# What does this face of TrmO ask of a nanobody?

How does a small binder grip a surface that is greasy in one patch, positively charged in the next and acidic in a third? A side chain that suits one patch may be wasted, or harmful, a few ångströms away. That is the problem posed here by bacterial TrmO, an enzyme that methylates a modified adenosine in tRNA. The binder is a nanobody, which reaches its target through three loops, CDR1, CDR2 and CDR3. All structures and all effects on binding described here are computed predictions, not laboratory measurements.

Target, TrmO: MDDRVFEIFPVGFVRKRRGNVKIEISKPFLEGLEGIEAFSQIIVLWWFDRNDSPDKRSILKVHPMGDKSNPLRGVFATRSPVRPNLLGLSVCRLLDIRGSVLKLDAIDAFDGTPVIDIKPCSTEEGEMIGKRLA

Starting nanobody: QVQLQESGGGLVQAGGSLRLSCAASGSTSRILITGWYRQAPGKEREQVAGINSFGETEYADSVKGRFTISRDNDTVYLQMNSLKPEDTAVYYCAATLSTLFSDSTNNRYWGQGTQVTVSS

A model of the two together, with the target as the first chain:
């Protein structure tokens, strides 16, 4: 029971072209966007696919900001992309929605990054979550 | 609200190396991605490397294995090795910022550019 493995899969992908930042939602999941236009901010959960190797996923302690002069911390006390489950989290301004495409102000994930999930958030939630941690 | 200052450009022989620096000041905690771009005469500006707030990096295919982007505090570096004449361009640093805590719609800031010339 405690050794269960759960499957996750992309529901969309980050697209960046000529300064435009978008998430394109894959066809099977389009109905999941219904009602999202009521929100001006969203939480985007995405995958650190550039760190998806067994050696990086086994690391439980890091130096914050990659600075070895900082004391080691457990990865759960950081937002390090090196961690057992490679979930990235960004708070983004939702500028427009057209069909399968969410237009954003910006996101720190690169072009082609898999998006795992999207949740709405209030402005107050976005400010708390979006603040940088050391 | 962010100022970017590039340095490290110059003239170098093919096969040589240069290290570019991009020092950021101002609202640097809002930076989501810092990138190096280049523009050769008569060509469109292209991204050659990027580093995000998490320290992940990306590279254009034309520079993979030769260029390395890195960050130390508010300074981003581009180490350019095995330089080729086709790397000749003006190199620009650019930062993309979050707009979540600002009414500003301007979320991208550029440096002035630094010339890199690779002689054959």
């Amino acid at each position: 029971m405690d050794d269960r493995v759960f499957e996750i899969f992309p529901v969309g992908f980050v697209r960046k072209r000529r300064g435009n930042v978008k998430i394109e939602i894959s066809k099977p999941f389009l109905e999941g966007l219904e009602g999202i236009e009521a929100f001006s901010q969203i939480i985007v959960l995405w995958w650190f696919d550039r760190n998806d190797s067994p050696d990086k996923r086994s690391i439980l302690k890091v130096h914050p900001m990659g600075d070895k002069s900082n004391p080691l911390r457990g990865v759960f006390a950081t937002r390090s992309p090196v961690r057992p489950n490679l979930l990235g989290l960004s708070v983004c301004r939702l500028l427009d929605i057209r069909g399968s495409v969410l237009k954003l102000d910006a996101i720190d994930a690169f072009d082609g990054t898999p998006v795992i999930d999207i949740k709405p958030c209030s402005t107050e939630e976005g400010e708390m979550i979006g603040k940088r941690l050391a | 609200q962010v100022q970017l200052q590039e340095s490290g450009g110059g003239l170098v022989q093919a096969g040589g190396s240069l290290r570019l620096s991009c020092a950021a000041s101002g609202s640097t905690s809002r930076i989501l991605i810092t990138g190096w771009y280049r523009q050769a005469p008569g060509k469109e500006r292209e991204q050659v490397a990027g580093i995000n707030s998490f320290g992940e990096t990306e590279y254009a295919d034309s520079v993979k294995g030769r260029f390395t982007i890195s960050r130390d505090n508010d300074t981003v570096y581009l180490q350019m090795n095995s330089l080729k004449p086709e790397d000749t361009a003006v190199y620009y640093c650019a930062a993309t910022l979050s707009t979540l805590f600002s009414d500003s719609t301007n979320n991208r800031y550029w440096g002035q550019g630094t010339q890199v010339t690779v002689s054959s």

Residues are numbered sequentially along each chain shown. Each trial is compared with the baseline, the best design so far.

## CDR2 against F48 and D108

Hey, N52L/E56D/T57R/T99I: good idea or bad idea for binding? In the starting binder, N52 hydrogen-bonds the backbone of target D108 and lies against F110. E56 rests on F48 and P81 and hydrogen-bonds target N51, while T57 only grazes R50 and F110. T99, in CDR3, hydrogen-bonds R93 and D105.

Bad idea: predicted binding drops sharply, and the model no longer settles on a placement for the binder. Leucine cannot replace the hydrogen bond from N52, which may contribute, but four substitutions arrive together and none can be singled out. The baseline stays.

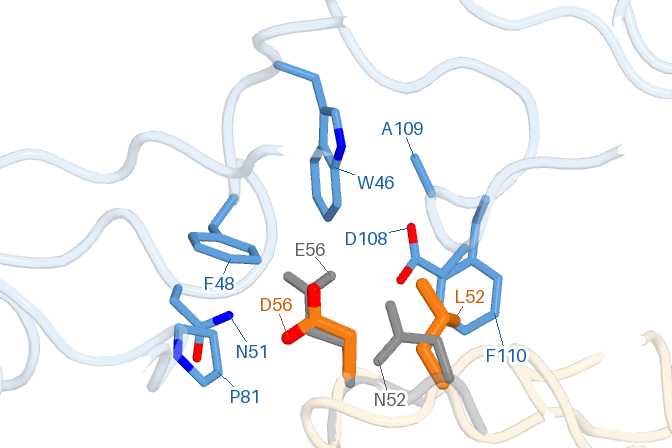
N52L and E56D, with the old side chains gray, the new ones orange and target residues including F48, N51, D108 and F110 blue; the variant is laid onto the earlier design's pose. Here and below, any dashes link polar atoms that lie close in one sampled model; the text counts only contacts that most of the models share.

Suppose F54Y/S104D were introduced into the binder. What would happen to its binding? F54 sits in CDR2 against W46, F48, R79, P81 and D108 of the target. S104, in CDR3, has no steady contact.

It would likely improve, the model predicts. Y54 keeps all those neighbors and adds a hydrogen bond to the backbone of L89. The likely benefit is an aromatic ring retained with a polar group added. D104 still touches nothing steadily, so its share is unclear. Both substitutions join the baseline.

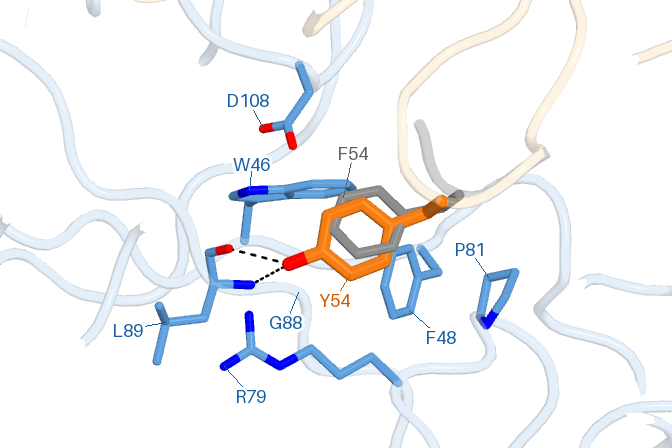
F54Y beside target residues W46, F48, R79, L89 and D108.

## CDR1 and the loop from A106 to F110

Does the binder bind the target better with L32A/I33V/S102T/R108Q? L32 lies against A106, I107 and D108, and I33 against D108 and F110, all on the target. In CDR3, S102 and R108 make no steady contact.

Yes, better, by prediction. A32 keeps only D108, V33 keeps both its neighbors, the backbone of T102 hydrogen-bonds R93, and Q108 brushes R18 and G19. T96, itself unchanged, now reaches A106. Perhaps the smaller CDR1 side chains let the loops settle more comfortably, though the four effects cannot be separated. All four enter the baseline.

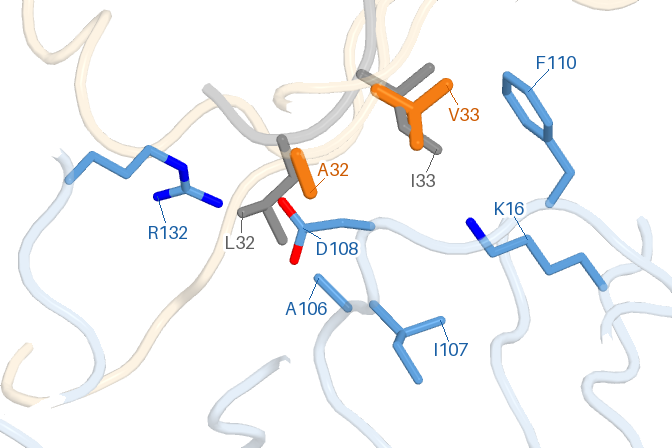
L32A and I33V near target residues A106, I107, D108 and F110.

Hey, S29T/N52S/S53I/F101W: good idea or bad idea? S29 grazes target R132. N52 holds the D108 backbone, and S53 hydrogen-bonds D108 while resting on R132. F101, in CDR3, lies against Q41, T123, G126 and E127.

Bad idea; predicted binding falls steeply, with no dependable placement left. Isoleucine cannot form the side-chain hydrogen bond that S53 gives D108, a plausible part of the loss. Blame cannot be divided among the four, and the baseline stands.

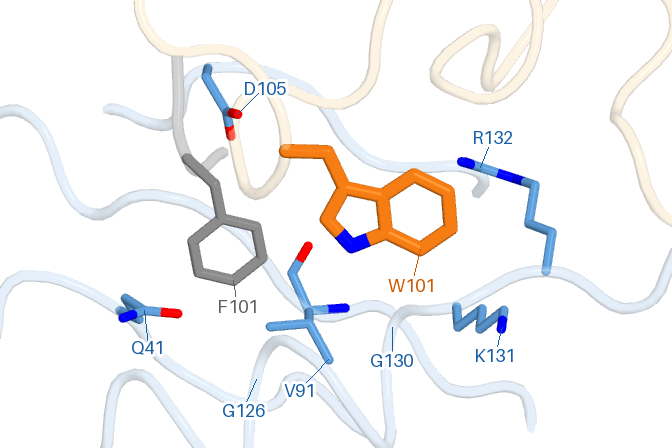
F101W near target residues Q41, V91, G126 and R132, with the variant laid onto the earlier design's pose.

Suppose S29H/S53R/Y54K/L100E were introduced. What would happen to binding? S29 and S53 are the neighbors of R132 just described, and S53 also bonds D108. Y54 covers W46, F48 and R79, and L100, in CDR3, nestles against Q41, V91 and R93 of the target.

It would probably weaken, and by a large margin in the model, which again finds no reliable placement. K54 gives up the aromatic ring and brings positive charge toward R79, a likely handicap. The other three may matter as much. None is carried forward.

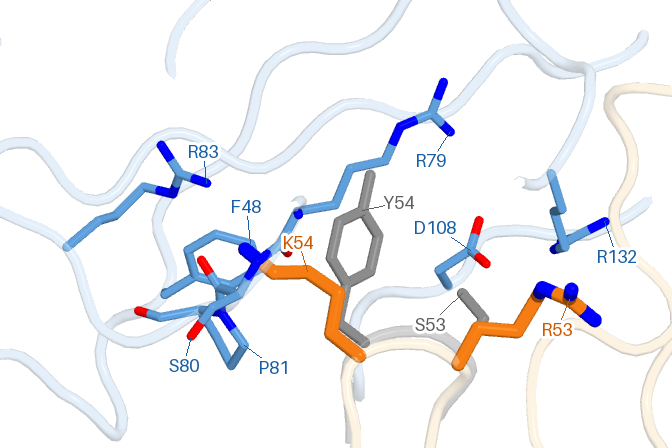
S53R and Y54K near target residues F48, R79, D108 and R132, with the variant laid onto the earlier design's pose.

## CDR2 between N51, R50 and F110

Does the binder bind the target better with A32L/E56I/E58R/N106K? A32 rests on D108. E56 touches F48, P81 and F110 and hydrogen-bonds target N51. E58 forms a salt bridge with R50 and lies against F110, while N106 has no steady contact.

No, far worse, the prediction says, and the binder's placement is lost. R58 would set positive charge against the positive R50, where a charge pair used to be. That is a reasonable suspect, not a proven one among four. The baseline is unchanged.

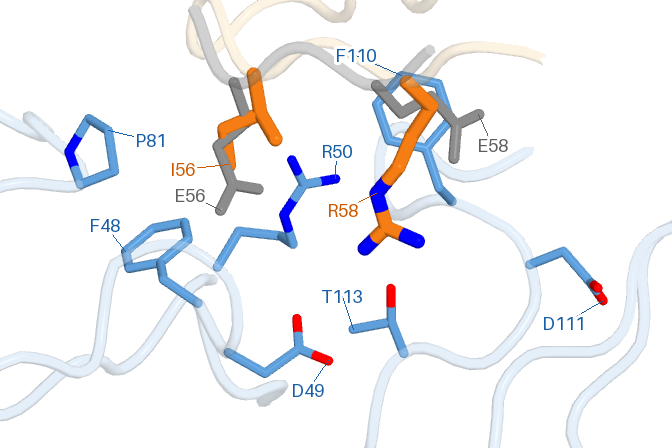
E56I and E58R near target residues F48, R50, P81 and F110.

Hey, S53I/T57R: good idea or bad idea for binding? S53 hydrogen-bonds D108 and rests on R132; T57 has only a glancing touch on R50 and F110.

Bad idea: predicted binding drops heavily, and the pose becomes unreliable. I53 loses the hydrogen-bonding side chain, and R57 brings positive charge near R50. Either could hurt, and the pair does not show which does. The baseline remains.

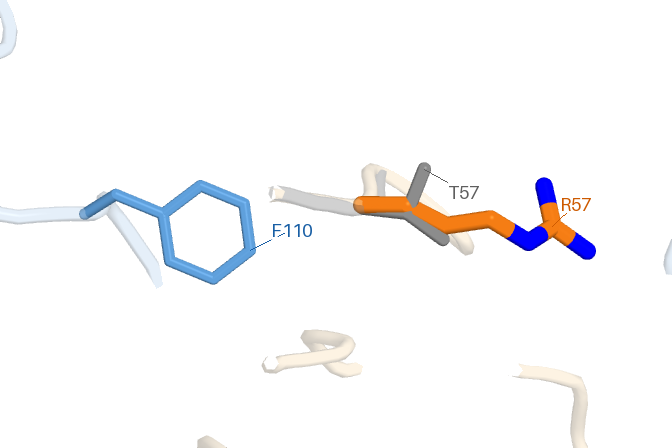
T57R near target residue F110, with the variant laid onto the earlier design's pose.

Suppose E56D/T99F were introduced into the binder. What would happen? E56 has its N51 hydrogen bond and its contacts with F48, P81 and F110. T99 hydrogen-bonds R93 and D105 through both backbone and side chain.

Binding would probably weaken greatly, by prediction. D56 keeps N51 and P81 but no longer reaches F48 or F110, as might be expected of a shorter side chain. F99 rests on R93 and D105 but keeps only a backbone hydrogen bond to D105. Contacts from V33, T96 and F101 thin out too. The two substitutions remain entangled, and neither is kept.

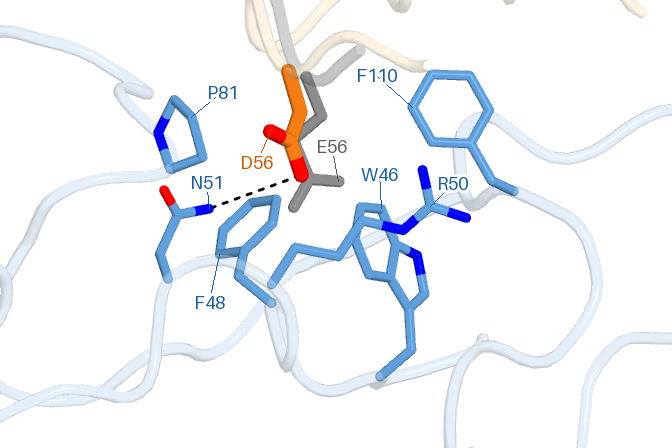
E56D near target residues F48, N51, P81 and F110.

## CDR3 beside K16

Does the binder bind the target better with A32L/V33I/T96E/N106D? A32 rests on D108, V33 on D108 and F110, and T96 on A106. N106 touches nothing steadily.

No, about the same, the model predicts. L32 regains A106 and I107, and I33 matches V33. E96 forms a salt bridge with K16 and hydrogen-bonds the backbone of I107. F101 loses Q41, but the contacts do not explain why such gains bring no net benefit. The baseline stays as it was.

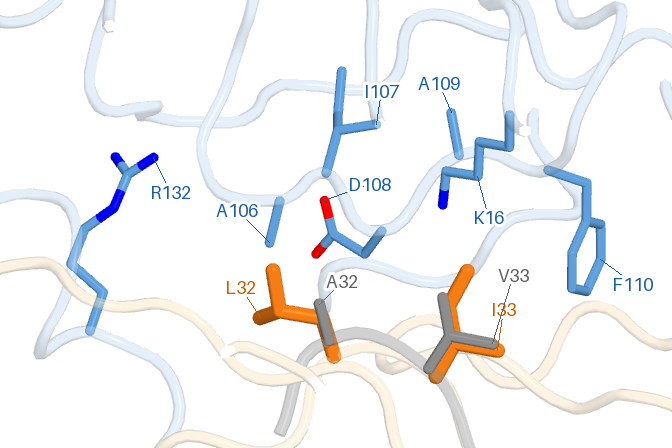
A32L and V33I near target residues A106, I107, D108 and F110.

Hey, E56A/T96E: good idea or bad idea? E56 still bonds N51 and rests on F48, P81 and F110, while T96 has just A106.

Good idea: predicted affinity rises. A56 gives up N51 and F110 but stays against F48 and P81. E96 pairs with K16, bonds the I107 backbone and also reaches V21. Opposite charges probably help at position 96, though this pair does not isolate that effect. Both substitutions join the baseline.

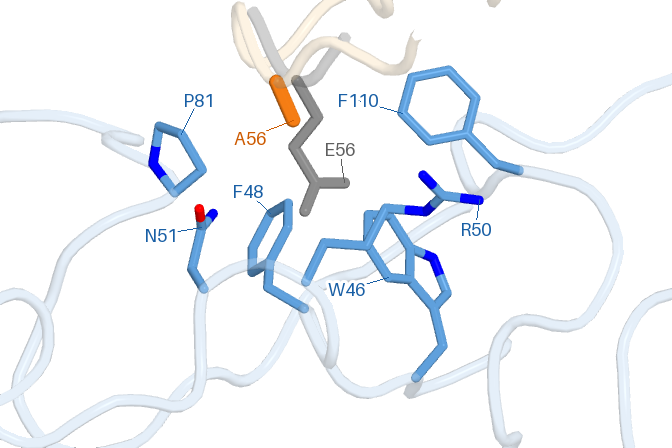
E56A near target residues F48, N51, P81 and F110.

## Around the CDR2 and CDR3 contacts

Suppose I51E/A56Q were introduced. What would happen to binding? The binder's I51 grazes F110, and A56 rests on F48 and P81.

It would probably weaken a great deal, according to the model. Yet E51 and Q56 keep the same neighbors, and the backbone of D104 even gains a hydrogen bond to R93. The contacts do not account for the fall. The baseline holds.

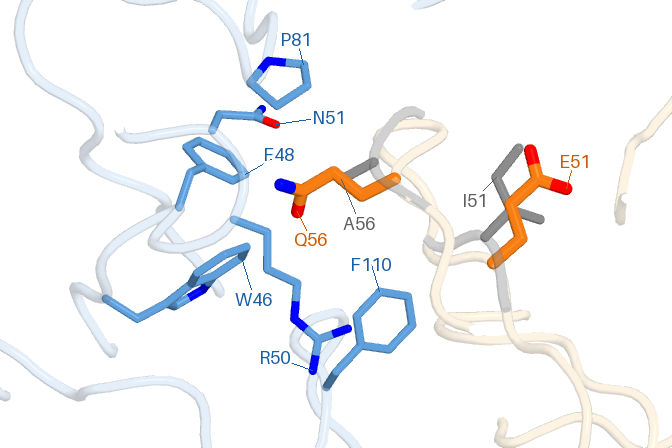
I51E and A56Q near target residues F48, N51, P81 and F110.

Does the binder bind the target better with S29K/S53R/E96L/L100F? S29 grazes R132, S53 bonds D108, and E96 pairs with K16. L100 rests on Q41, V91 and R93, with a backbone hydrogen bond to D105.

No, far worse, by prediction, with no trustworthy placement. L96 cannot form the salt bridge with K16, one likely cost among four tangled substitutions. None is adopted.

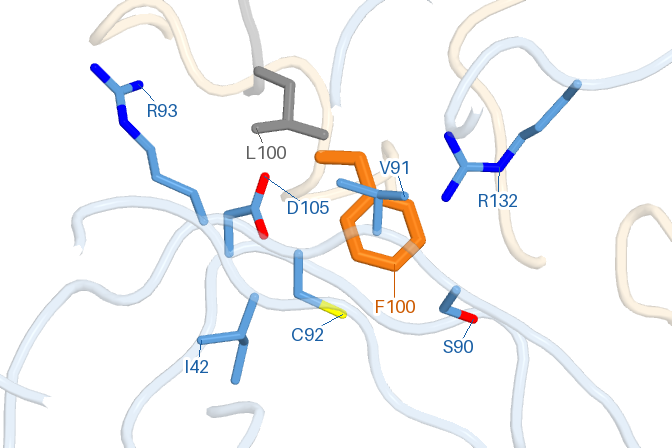
L100F near target residues V91, R93, D105 and R132, with the variant laid onto the earlier design's pose.

Hey, E58F/Q108V: good idea or bad idea? E58 pairs with R50 and lies against F110; Q108 brushes R18 and G19.

Bad idea; predicted binding drops sharply. F58 still rests on R50 and F110 but has no charge to offer R50, which probably matters. V108 settles on G19, and N52 loses some of its contact with D108. The baseline is kept, with the two effects unseparated.

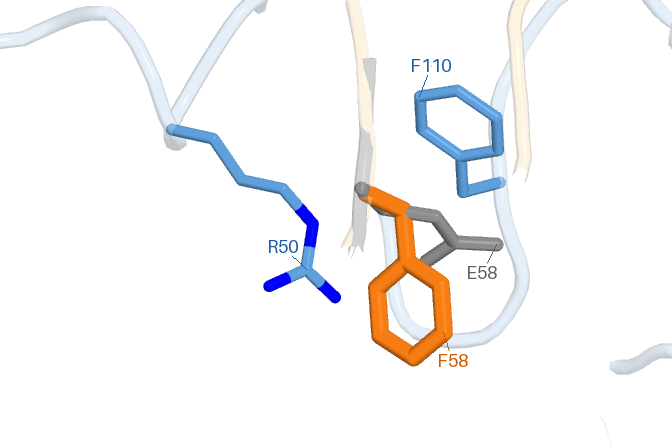
E58F near target residues R50 and F110.

Suppose G50H/N52L/E96G/S98R were introduced. What would happen? The binder's G50 grazes F110, N52 bonds the D108 backbone, E96 pairs with K16, and S98 skims D105, A106 and R132.

Binding would probably weaken severely, the model suggests, and the pose dissolves. Glycine at 96 has no side chain to pair with K16, and leucine at 52 cannot hydrogen-bond. Both are plausible losses, but not separable ones. The baseline stands.

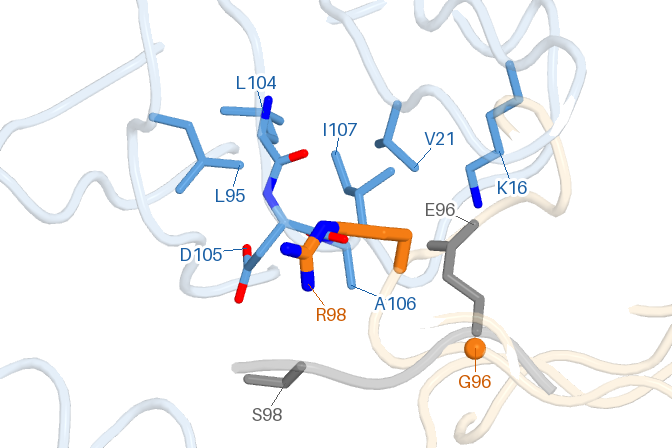
E96G and S98R near target residues K16, V21, D105 and A106, with the variant laid onto the earlier design's pose.

Does the binder bind the target better with G50T/Y54L? G50 only grazes F110, while Y54 covers W46, F48, R79 and D108 and bonds the L89 backbone.

No, much worse, in the prediction, and no firm placement survives. L54 is greasy but lacks both the aromatic ring and the hydroxyl, a likely loss, though G50T may share the blame. The baseline is not replaced.

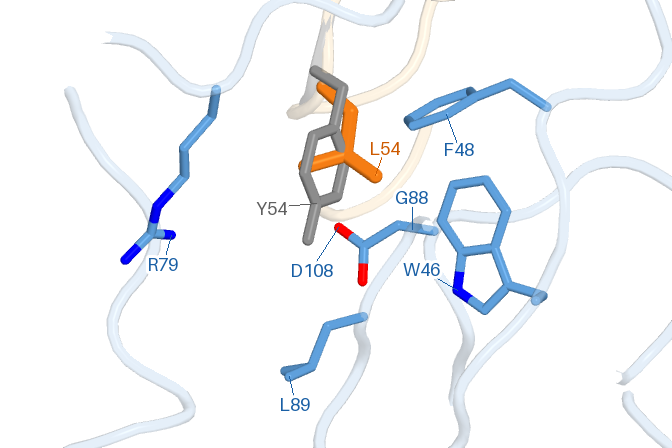
Y54L near target residues W46, F48, R79, L89 and D108, with the variant laid onto the earlier design's pose.

The best design overall is therefore the baseline set by E56A/T96E, which also carries F54Y/S104D and L32A/I33V/S102T/R108Q. It is predicted to bind far better than the starting nanobody.

Final nanobody: QVQLQESGGGLVQAGGSLRLSCAASGSTSRIAVTGWYRQAPGKEREQVAGINSYGATEYADSVKGRFTISRDNDTVYLQMNSLKPEDTAVYYCAAELSTLFTDDTNNQYWGQGTQVTVSS

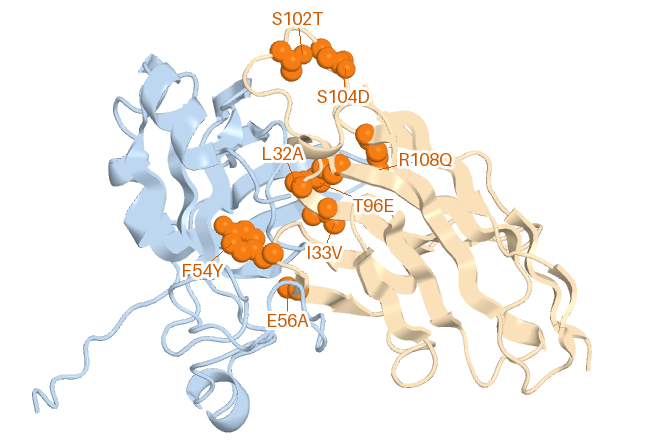
The whole final complex, with the target pale blue, the binder pale orange and the side chains that differ from the start shown as orange spheres.

## What does this target want from a binder?

The predictions favor an aromatic side chain with a hydroxyl at position 54, against W46, F48 and R79; lysine and leucine there both appear in losing trials. They favor small polar residues at 52 and 53, facing D108: every replacement tried fares badly, always in company.

Acidic residues look best at 58, opposite R50, and at 96, opposite K16, although E96 brings no net gain in one combination. At 56, alanine is the one replacement found in a winning trial, so the hydrogen bond to N51 seems dispensable.

In CDR3, T99, L100 and F101 are best left alone, since no substitution there appears in a winning trial. CDR1 is more forgiving: small greasy residues serve at 32 and 33, and larger ones there can be neutral.

What to avoid is extra positive charge near R50, R79 or R132, and the loss of hydrogen-bonding side chains facing D108. Because substitutions always came in groups, these are leanings to test one at a time, not settled rules.